The target, an MmcQ/YjbR family DNA-binding protein from Actinomycetes, sets a mixed chemical problem. The site puts exposed aromatic rings, which favor greasy partners, beside a basic patch, an acidic loop and strand edges with polar backbone groups. A binder has to bury the rings without leaving the charges unanswered. Here that job falls to an 89-residue minibinder.

Target sequence: MSLTGPRLQRLACTAAQGLPGVTEGYPFTEHLLVFKVAGRVFLVVTQDPGEPIITVKVDPAHGAALIGEHDTIERGRYFDKRHWVSVGSGESVTASLAERLVHNSYELVTEQLPASQRTLLRQSIEDLKQTGIRSAGAADSQRKEDSDDERS

Starting design: SFRAGNLEVSIRPVEIDDEKKRLVEFKKPDGDTIFDFYNEDGTPLQAGSSEYLLEMFSIEELETVIEVLRENGFEPSEEILEELRRLRQ

Folding the sequences together gives this model.
Amino acid sequence: MSLTGPRLQRLACTAAQGLPGVTEGYPFTEHLLVFKVAGRVFLVVTQDPGEPIITVKVDPAHGAALIGEHDTIERGRYFDKRHWVSVGSGESVTASLAERLVHNSYELVTEQLPASQRTLLRQSIEDLKQTGIRSAGAADSQRKEDSDDERS
Amino acid sequence: SFRAGNLEVSIRPVEIDDEKKRLVEFKKPDGDTIFDFYNEDGTPLQAGSSEYLLEMFSIEELETVIEVLRENGFEPSEEILEELRRLRQ
């Protein structure tokens, strides 16, 4: 089942928002919605209405295979073309593929972090589970209540 | 930001994954914008704008973009240069 461009983008955003330690915002320009984990970019959602694409990190070999297999996947738009692909809607770009690409990008980024940073990410996940609520200012708004540091 | 012709221009330092880069944006009065990320040496990372958005810029506007980039030590991307060549045909 093919997706529209806007639906592809919404799916990617939802997938990213469900992953631990994710922040989202506009750190560079209002034209790019950027998702980060541990300060590193793993998903870019283009905010130009004429081009509803997403951009994700990939292993170069996997990226080359994706480009060869999908008419609407091309070398990454904004960053290093070897390690990023840009994905537009197309008959072969399913919801399952879009979600897998977001998750794969997140895994690539988190696996490249120093062990100390991976430990901090794991601790952050445990802290979220124990409180059920983030305290203040976090981009994980779907699970946020007006909260304090008290246990809930 | 500053103006160049009818364009609003922004040149800003940014940090992408702990690497220092610069972002240059050109905004038309109607809001249509092209932008690119640059290495500190002025070479472009990639074109940040789609072909669709470049097509919204006139020859005069793209000439202004190229002039501003070069005056500020940036190398225009091949995508911008190709679009100007296409329009001049």
């Amino acid at each position: 089942m093919s997706l529209t461009g806007p639906r592809l983008q919404r799916l990617a955003c939802t997938a990213a928002q469900g992953l631990p330690g994710v922040t989202e915002g506009y750190p560079f320009t209002e034209h790019l919605l950027v998702f980060k984990v541990a300060g590193r970019v793993f998903l870019v959602v283009t905010q130009d209405p004429g081009e509803p694409i997403i951009t994700v990190k990939v292993d170069p070999a996997h990226g080359a295979a994706l480009i060869g297999e999908h008419d609407t996947i091309e070398r990454g738009r904004y960053f290093d073309k070897r390690h990023w692909v840009s994905v537009g809607s197309g008959e072969s770009v399913t919801a399952s593929l879009a979600e897998r690409l977001v998750h794969n990008s997140y895994e690539l980024v988190t696996e490249q972090l120093p062990a100390s940073q991976r430990t901090l990410l794991r601790q952050s996940i445990e802290d979220l589970k124990q409180t059920g609520i983030r305290s203040a200012g976090a981009a994980d708004s779907q699970r946020k209540e007006d909260s304090d540091d008290e246990r809930s | 930001s500053f103006r160049a012709g009818n364009l609003e221009v922004s040149i800003r330092p940014v940090e992408i994954d702990d690497e220092k880069k610069r972002l240059v944006e050109f905004k038309k009065p109607d809001g249509d914008t092209i932008f690119d990320f640059y290495n500190e040496d002025g070479t472009p990372l990639q074109a940040g704008s789609s072909e669709y958005l470049l097509e919204m810029f006139s020859i005069e506007e793209l000439e202004t973009v190229i002039e501003v980039l070069r005056e500020n030590g940036f190398e225009p991307s091949e995508e911008i240069l190709e679009e100007l060549r296409r329009l001049r045909q």

Whether a design is called better or worse below rests on computed predictions about its interface, not on measured affinity, and the structures are computed too.

On the target, F28, L32, Y78 and F79 form the greasy part, R40 and K81 are basic, and D48 and E51 are acidic. In the starting design, the binder's strands cover the rings, with F35 and F37 at the center. Its D18 pairs with the target's R40, and its loop and first helix, from about position 45 to 53, face the target's acidic loop and the stretch from G76 to K81.

## Mutant 1

The edits were V to T at position 14, L to E at 23, S to F at 50 and L to F at 53. Together they made a far poorer predicted binder, and the working design stayed as it was. V14 had packed on the target's F28 from a strand, S50 had hydrogen-bonded to the target's E51, and L53 had packed on the target's D48. The model placed the mutant too uncertainly to read new contacts. Putting polar or charged groups near F28 probably did not help, but the four edits cannot be separated.

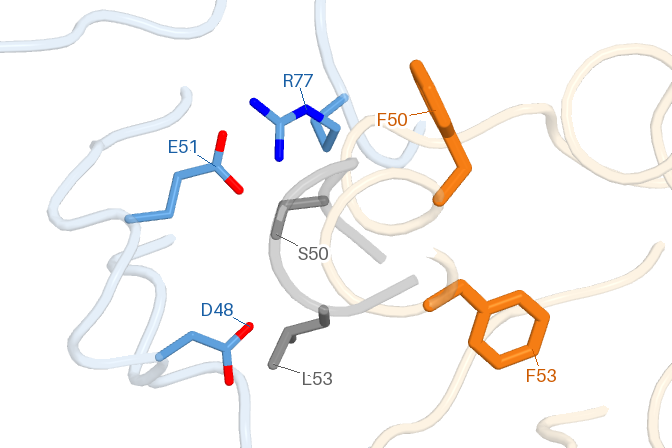
S50F and L53F, old side chains gray and new ones orange, near the target's D48, E51 and R77 in blue, with the mutant laid onto the earlier design's pose. Here and below, any dashes link polar atoms that lie close in one sampled model; the text follows the consensus of the predictions, so the two can differ.

## Mutant 2

This mutant carried a single edit, E to F at position 25. It is computed to be strongly unfavorable, so E25 stayed. This strand residue had hydrogen-bonded to the target's T29, and F25 held no lasting contact with the target. A likely reason is that phenylalanine's side chain cannot hydrogen-bond, so it could not replace what was lost.

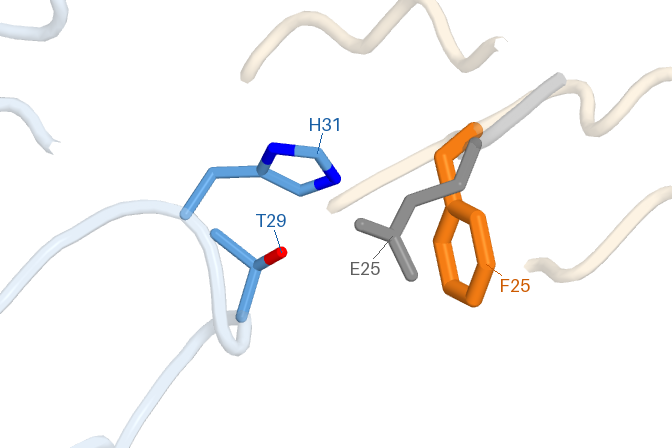
E25F beside the target's T29 and H31.

## Mutant 3

Four edits came together: D to Y at position 17, T to V at 33, L to R at 45 and S to N at 50. Predicted binding was much weaker, and none was carried forward. D17, in a loop, had packed on the target's R40 and hydrogen-bonded to the backbone of its V41. T33 had packed on H31, and S50 had bonded to E51. The swap at 17 removed a negative charge next to R40, which may have hurt, but the pose was too uncertain to show it and any of the four could be to blame.

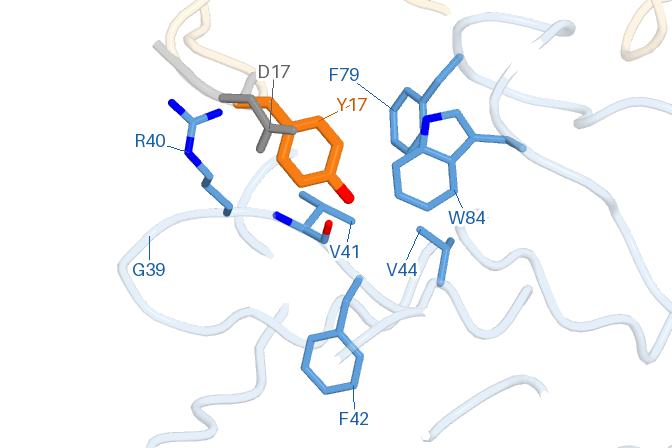
D17Y near the target's R40, V41 and F79, with the mutant laid onto the earlier design's pose.

## Mutant 4

Here the edits were D to E at position 18, E to K at 25, F to Y at 35 and Q to R at 46. The set is predicted to be severely damaging, and the working design was kept. D18 had formed a salt bridge with the target's R40, E25 had bonded to T29, F35 had packed among T29, H31, L32 and Y78, and Q46 had packed on K81. R46 would bring a positive charge toward the positive K81, a plausible source of repulsion. With no reliable pose, the share of each edit is unknown.

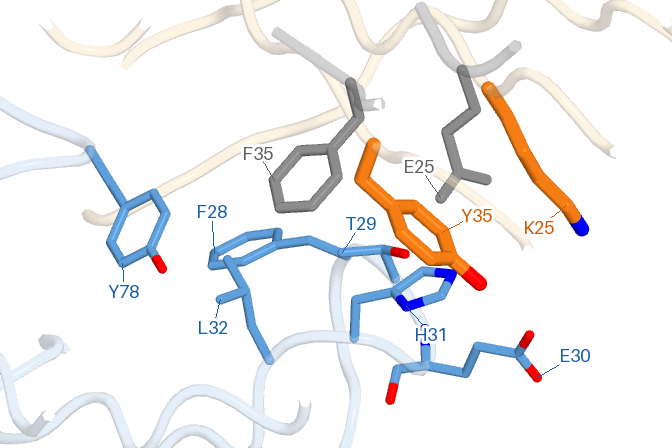
F35Y and E25K near the target's T29, H31, L32 and Y78, with the mutant laid onto the earlier design's pose.

## Mutant 5

The edits were R to H at position 12, I to M at 16, F to A at 37 and S to Y at 50. This mutant ranked far worse and was dropped. R12 had hydrogen-bonded to the backbone of the target's F28, I16 had packed on F28 and F79, and F37 had packed on F28, L32 and Y78. Alanine at 37 gives up most of a large greasy surface, which probably contributed, though the uncertain pose and the other edits leave that unproven.

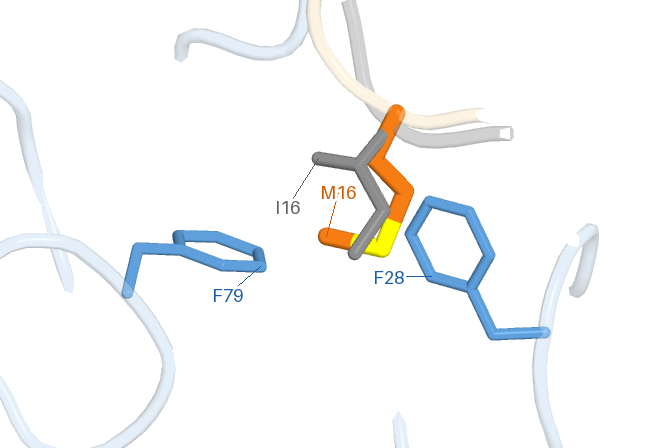
I16M near the target's F28 and F79, with the mutant laid onto the earlier design's pose.

## Mutant 6

Position 25 was edited again, alone, from E to T. The result was a poorer predicted binder, though not by the wide margin seen with F, and E25 remained. T25 kept no lasting contact with the target, and the binder's D17 also lost its contacts with R40 and V41. Threonine is polar but shorter than glutamate, so it may simply fail to reach T29.

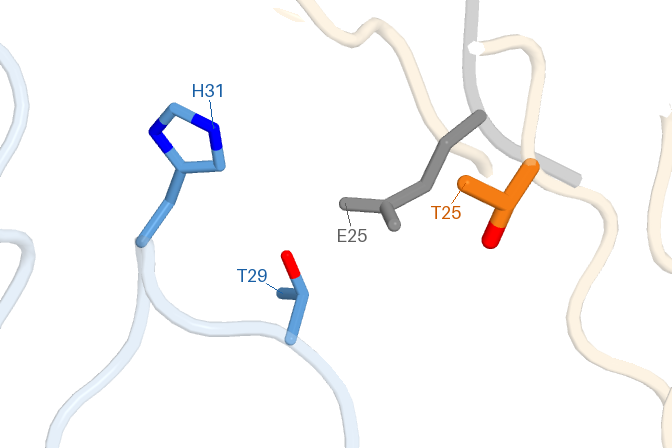
E25T beside the target's T29 and H31.

## Mutant 7

The only edit was E to S at position 51, in the first helix. It is computed to be favorable, and S51 joined the working design. Neither residue held a lasting contact with the target. Elsewhere, the binder's L23 began to pack on T29, while S50 stopped packing on E51. These shifts do not clearly explain the gain; losing a negative charge on a helix that faces an acidic loop may have helped.

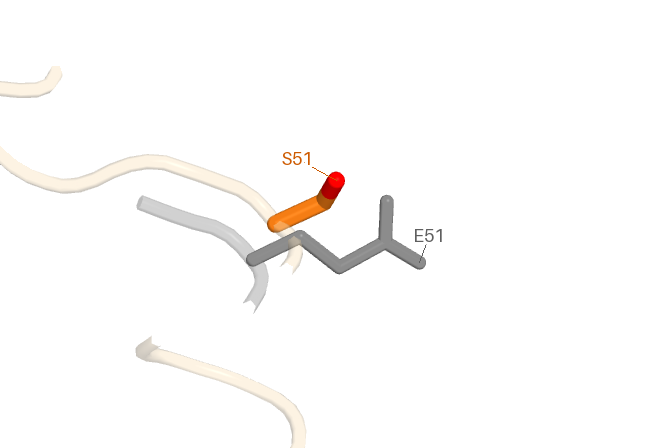
E51S on the binder's first helix, with no target residue close enough to be drawn.

## Mutant 8

One edit was made, M to K at position 56, further along the same helix. It is predicted to be tolerated, with binding about the same, and M56 was retained. Neither side chain had a lasting contact with the target, which fits the lack of effect.

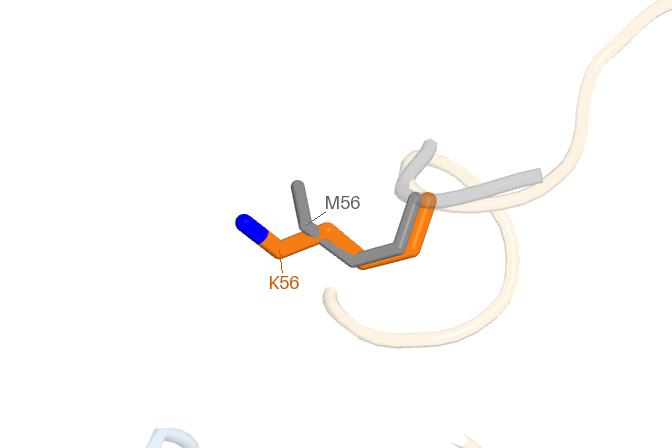
M56K on the binder's first helix, with no target residue close enough to be drawn.

## Mutant 9

A to L at position 47 was the single edit. Predicted binding was weaker, so A47 stayed. This loop alanine had only grazed the target's R77 and Y78, and the larger leucine gained nothing lasting. The binder's Q46 lost its packing on F79 and K81, and S50 lost its hydrogen bond to E51. The added bulk probably disturbed the loop around it.

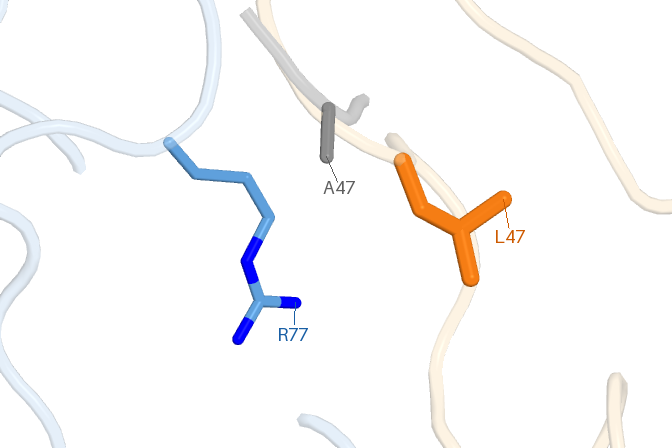
A47L near the target's R77.

## Mutant 10

Four edits were made at once: D to N at position 17, Q to G at 46, Y to R at 52 and E to R at 55. The combination ranks better, and all four were carried forward. N17 kept the contacts of D17 with R40 and V41. G46 gave up side-chain packing on Y78, F79 and K81, while the backbones of A47 and G48 gained hydrogen bonds to those of G76 and R77. R52 still packed on G50 and added a salt bridge with D48; R55 touched nothing lastingly. The opposite charges of R52 and D48 offer a sensible reason, but no single edit can take the credit.

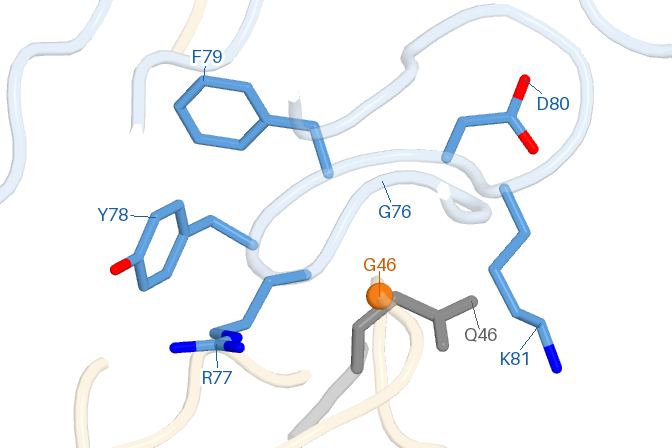
Q46G near the target's G76, R77, Y78, F79 and K81.

## Mutant 11

The edits were D to Y at position 18, F to W at 35, L to K at 45 and S to H at 50. As a group they are computed to be highly unfavorable, and the working design was unchanged. Y18 still packed on R40 but lost the salt bridge, bonding instead to the backbone of A38. W35 and K45 kept the contacts of the residues they replaced, while H50 lost the bond to E51. The hydrogen bonds from A47's backbone vanished too. Losing the charge pair with R40 is a likely part of the cost, though not an isolated one.

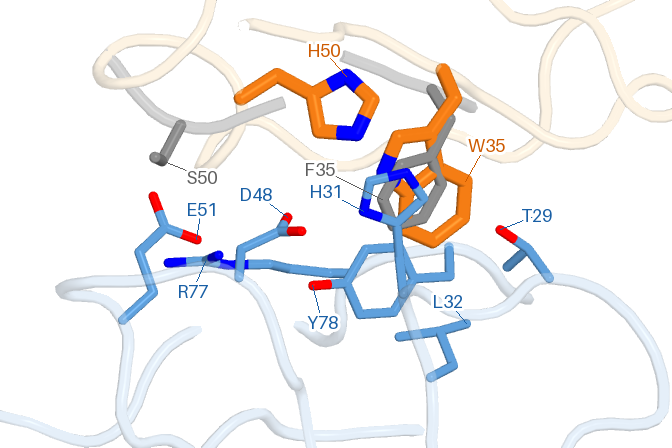
F35W and S50H near the target's H31, L32, E51 and Y78.

## Mutant 12

A lone edit changed F to H at position 37, in the central strand. Predicted binding was much weaker, and F37 was kept. The phenylalanine had packed on F28, L32, Y78 and F79. H37 gave up that packing for one hydrogen bond to the backbone of Y78, and nearby backbone bonds to R77 were lost. Histidine is aromatic but more polar, so it probably suits this greasy pocket poorly.

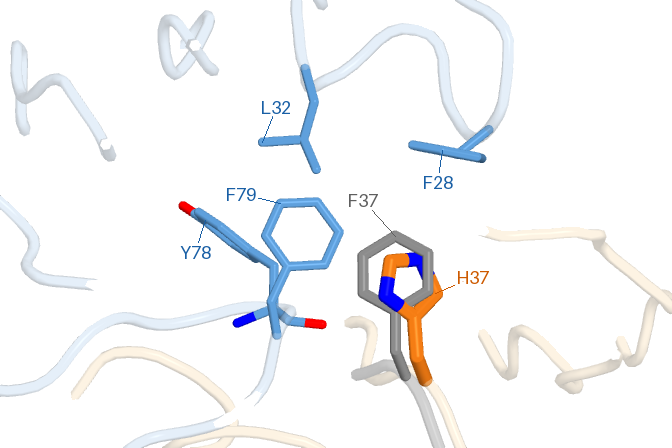
F37H near the target's F28, L32, Y78 and F79.

## Mutant 13

The same position was edited from F to L, again alone. This is predicted to be very damaging, and F37 stayed once more. L37 packed only on Y78, and the binder's L23 lost its packing on F28. Leucine is greasy but smaller and not aromatic, so it likely fills too little of the space.

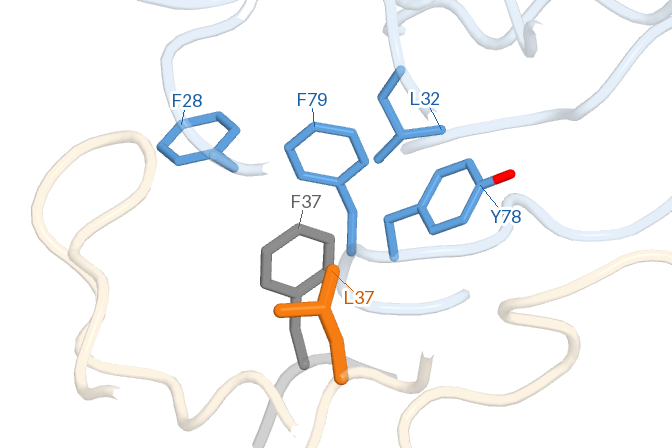
F37L near the target's F28, L32, Y78 and F79.

## Mutant 14

The edits were E to F at position 15, N back to D at 17, L to V at 45 and L to Y at 53. The mutant ranks worse, and none was adopted. D17 and V45 kept the contacts of the residues they replaced, and F15 only brushed F28, as E15 had. Y53 gained packing on D48, but R52 lost its salt bridge there and L23 its packing on F28. The lost charge pair may account for some of the drop; the edits remain entangled.

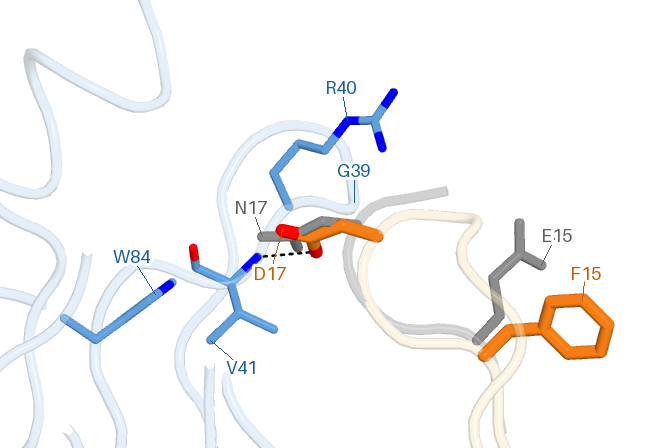
N17D and E15F near the target's G39, R40, V41 and W84.

## Mutant 15

A single edit took L to A at position 45, in the loop. It is predicted to be advantageous, and A45 entered the working design. The alanine still packed on F79, the backbone of G46 gained a hydrogen bond with that of Y78, and I16 added packing on V41. A smaller side chain may let this loop settle more closely against the target.

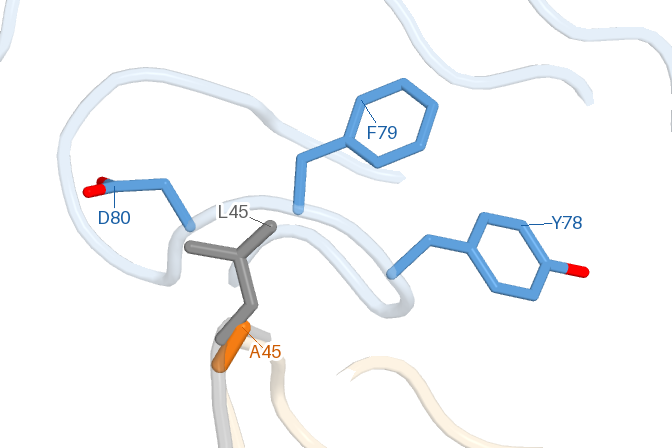
L45A near the target's Y78, F79 and D80.

## What this target wants

The last working design is the best of the series, predicted to bind far better than the starting one. It carries D17N, L45A, Q46G, E51S, Y52R and E55R.

Final design: SFRAGNLEVSIRPVEINDEKKRLVEFKKPDGDTIFDFYNEDGTPAGAGSSSRLLRMFSIEELETVIEVLRENGFEPSEEILEELRRLRQ

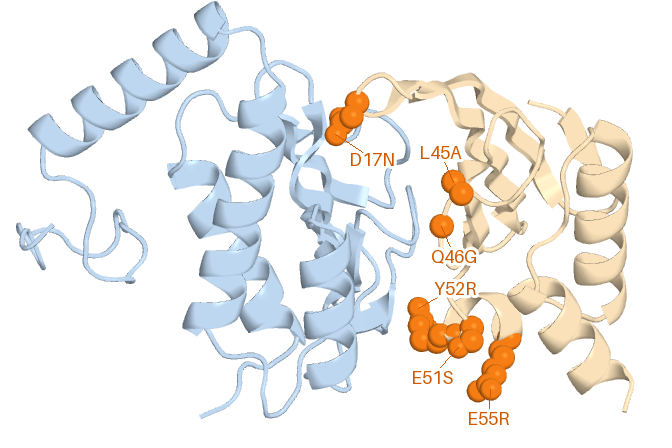
The whole final complex, with the target pale blue, the binder pale orange and the side chains that differ from the start shown as orange spheres.

The predictions favor a large, greasy aromatic at position 37, against the target's F28, L32, Y78 and F79. This is the firmest lesson, since H and L each failed there alone. F35 also sits among aromatic and greasy neighbors, but Y and W were tried only in company. Position 25 favors glutamate, facing T29: F and T both did worse alone.

The loop from 45 to 48 appears to want small residues that let its backbone meet the target's G76 to Y78. Alanine did better than leucine at both 45 and 47, each tested alone, while G46 arrived with other edits.

For charge, an acid at 18 suits R40 and a base at 52 suits D48, though neither was tested alone. At 17, N and D made the same contacts, so the choice is open. S50 was replaced only within groups that did worse, so keeping it is the cautious choice. S51 helped alone without a contact to explain it, and position 56 seems free to vary.

What to avoid, on these predictions, is shrinking or adding polarity to the side chain at 37, losing the glutamate at 25, and adding bulk to the loop at 47.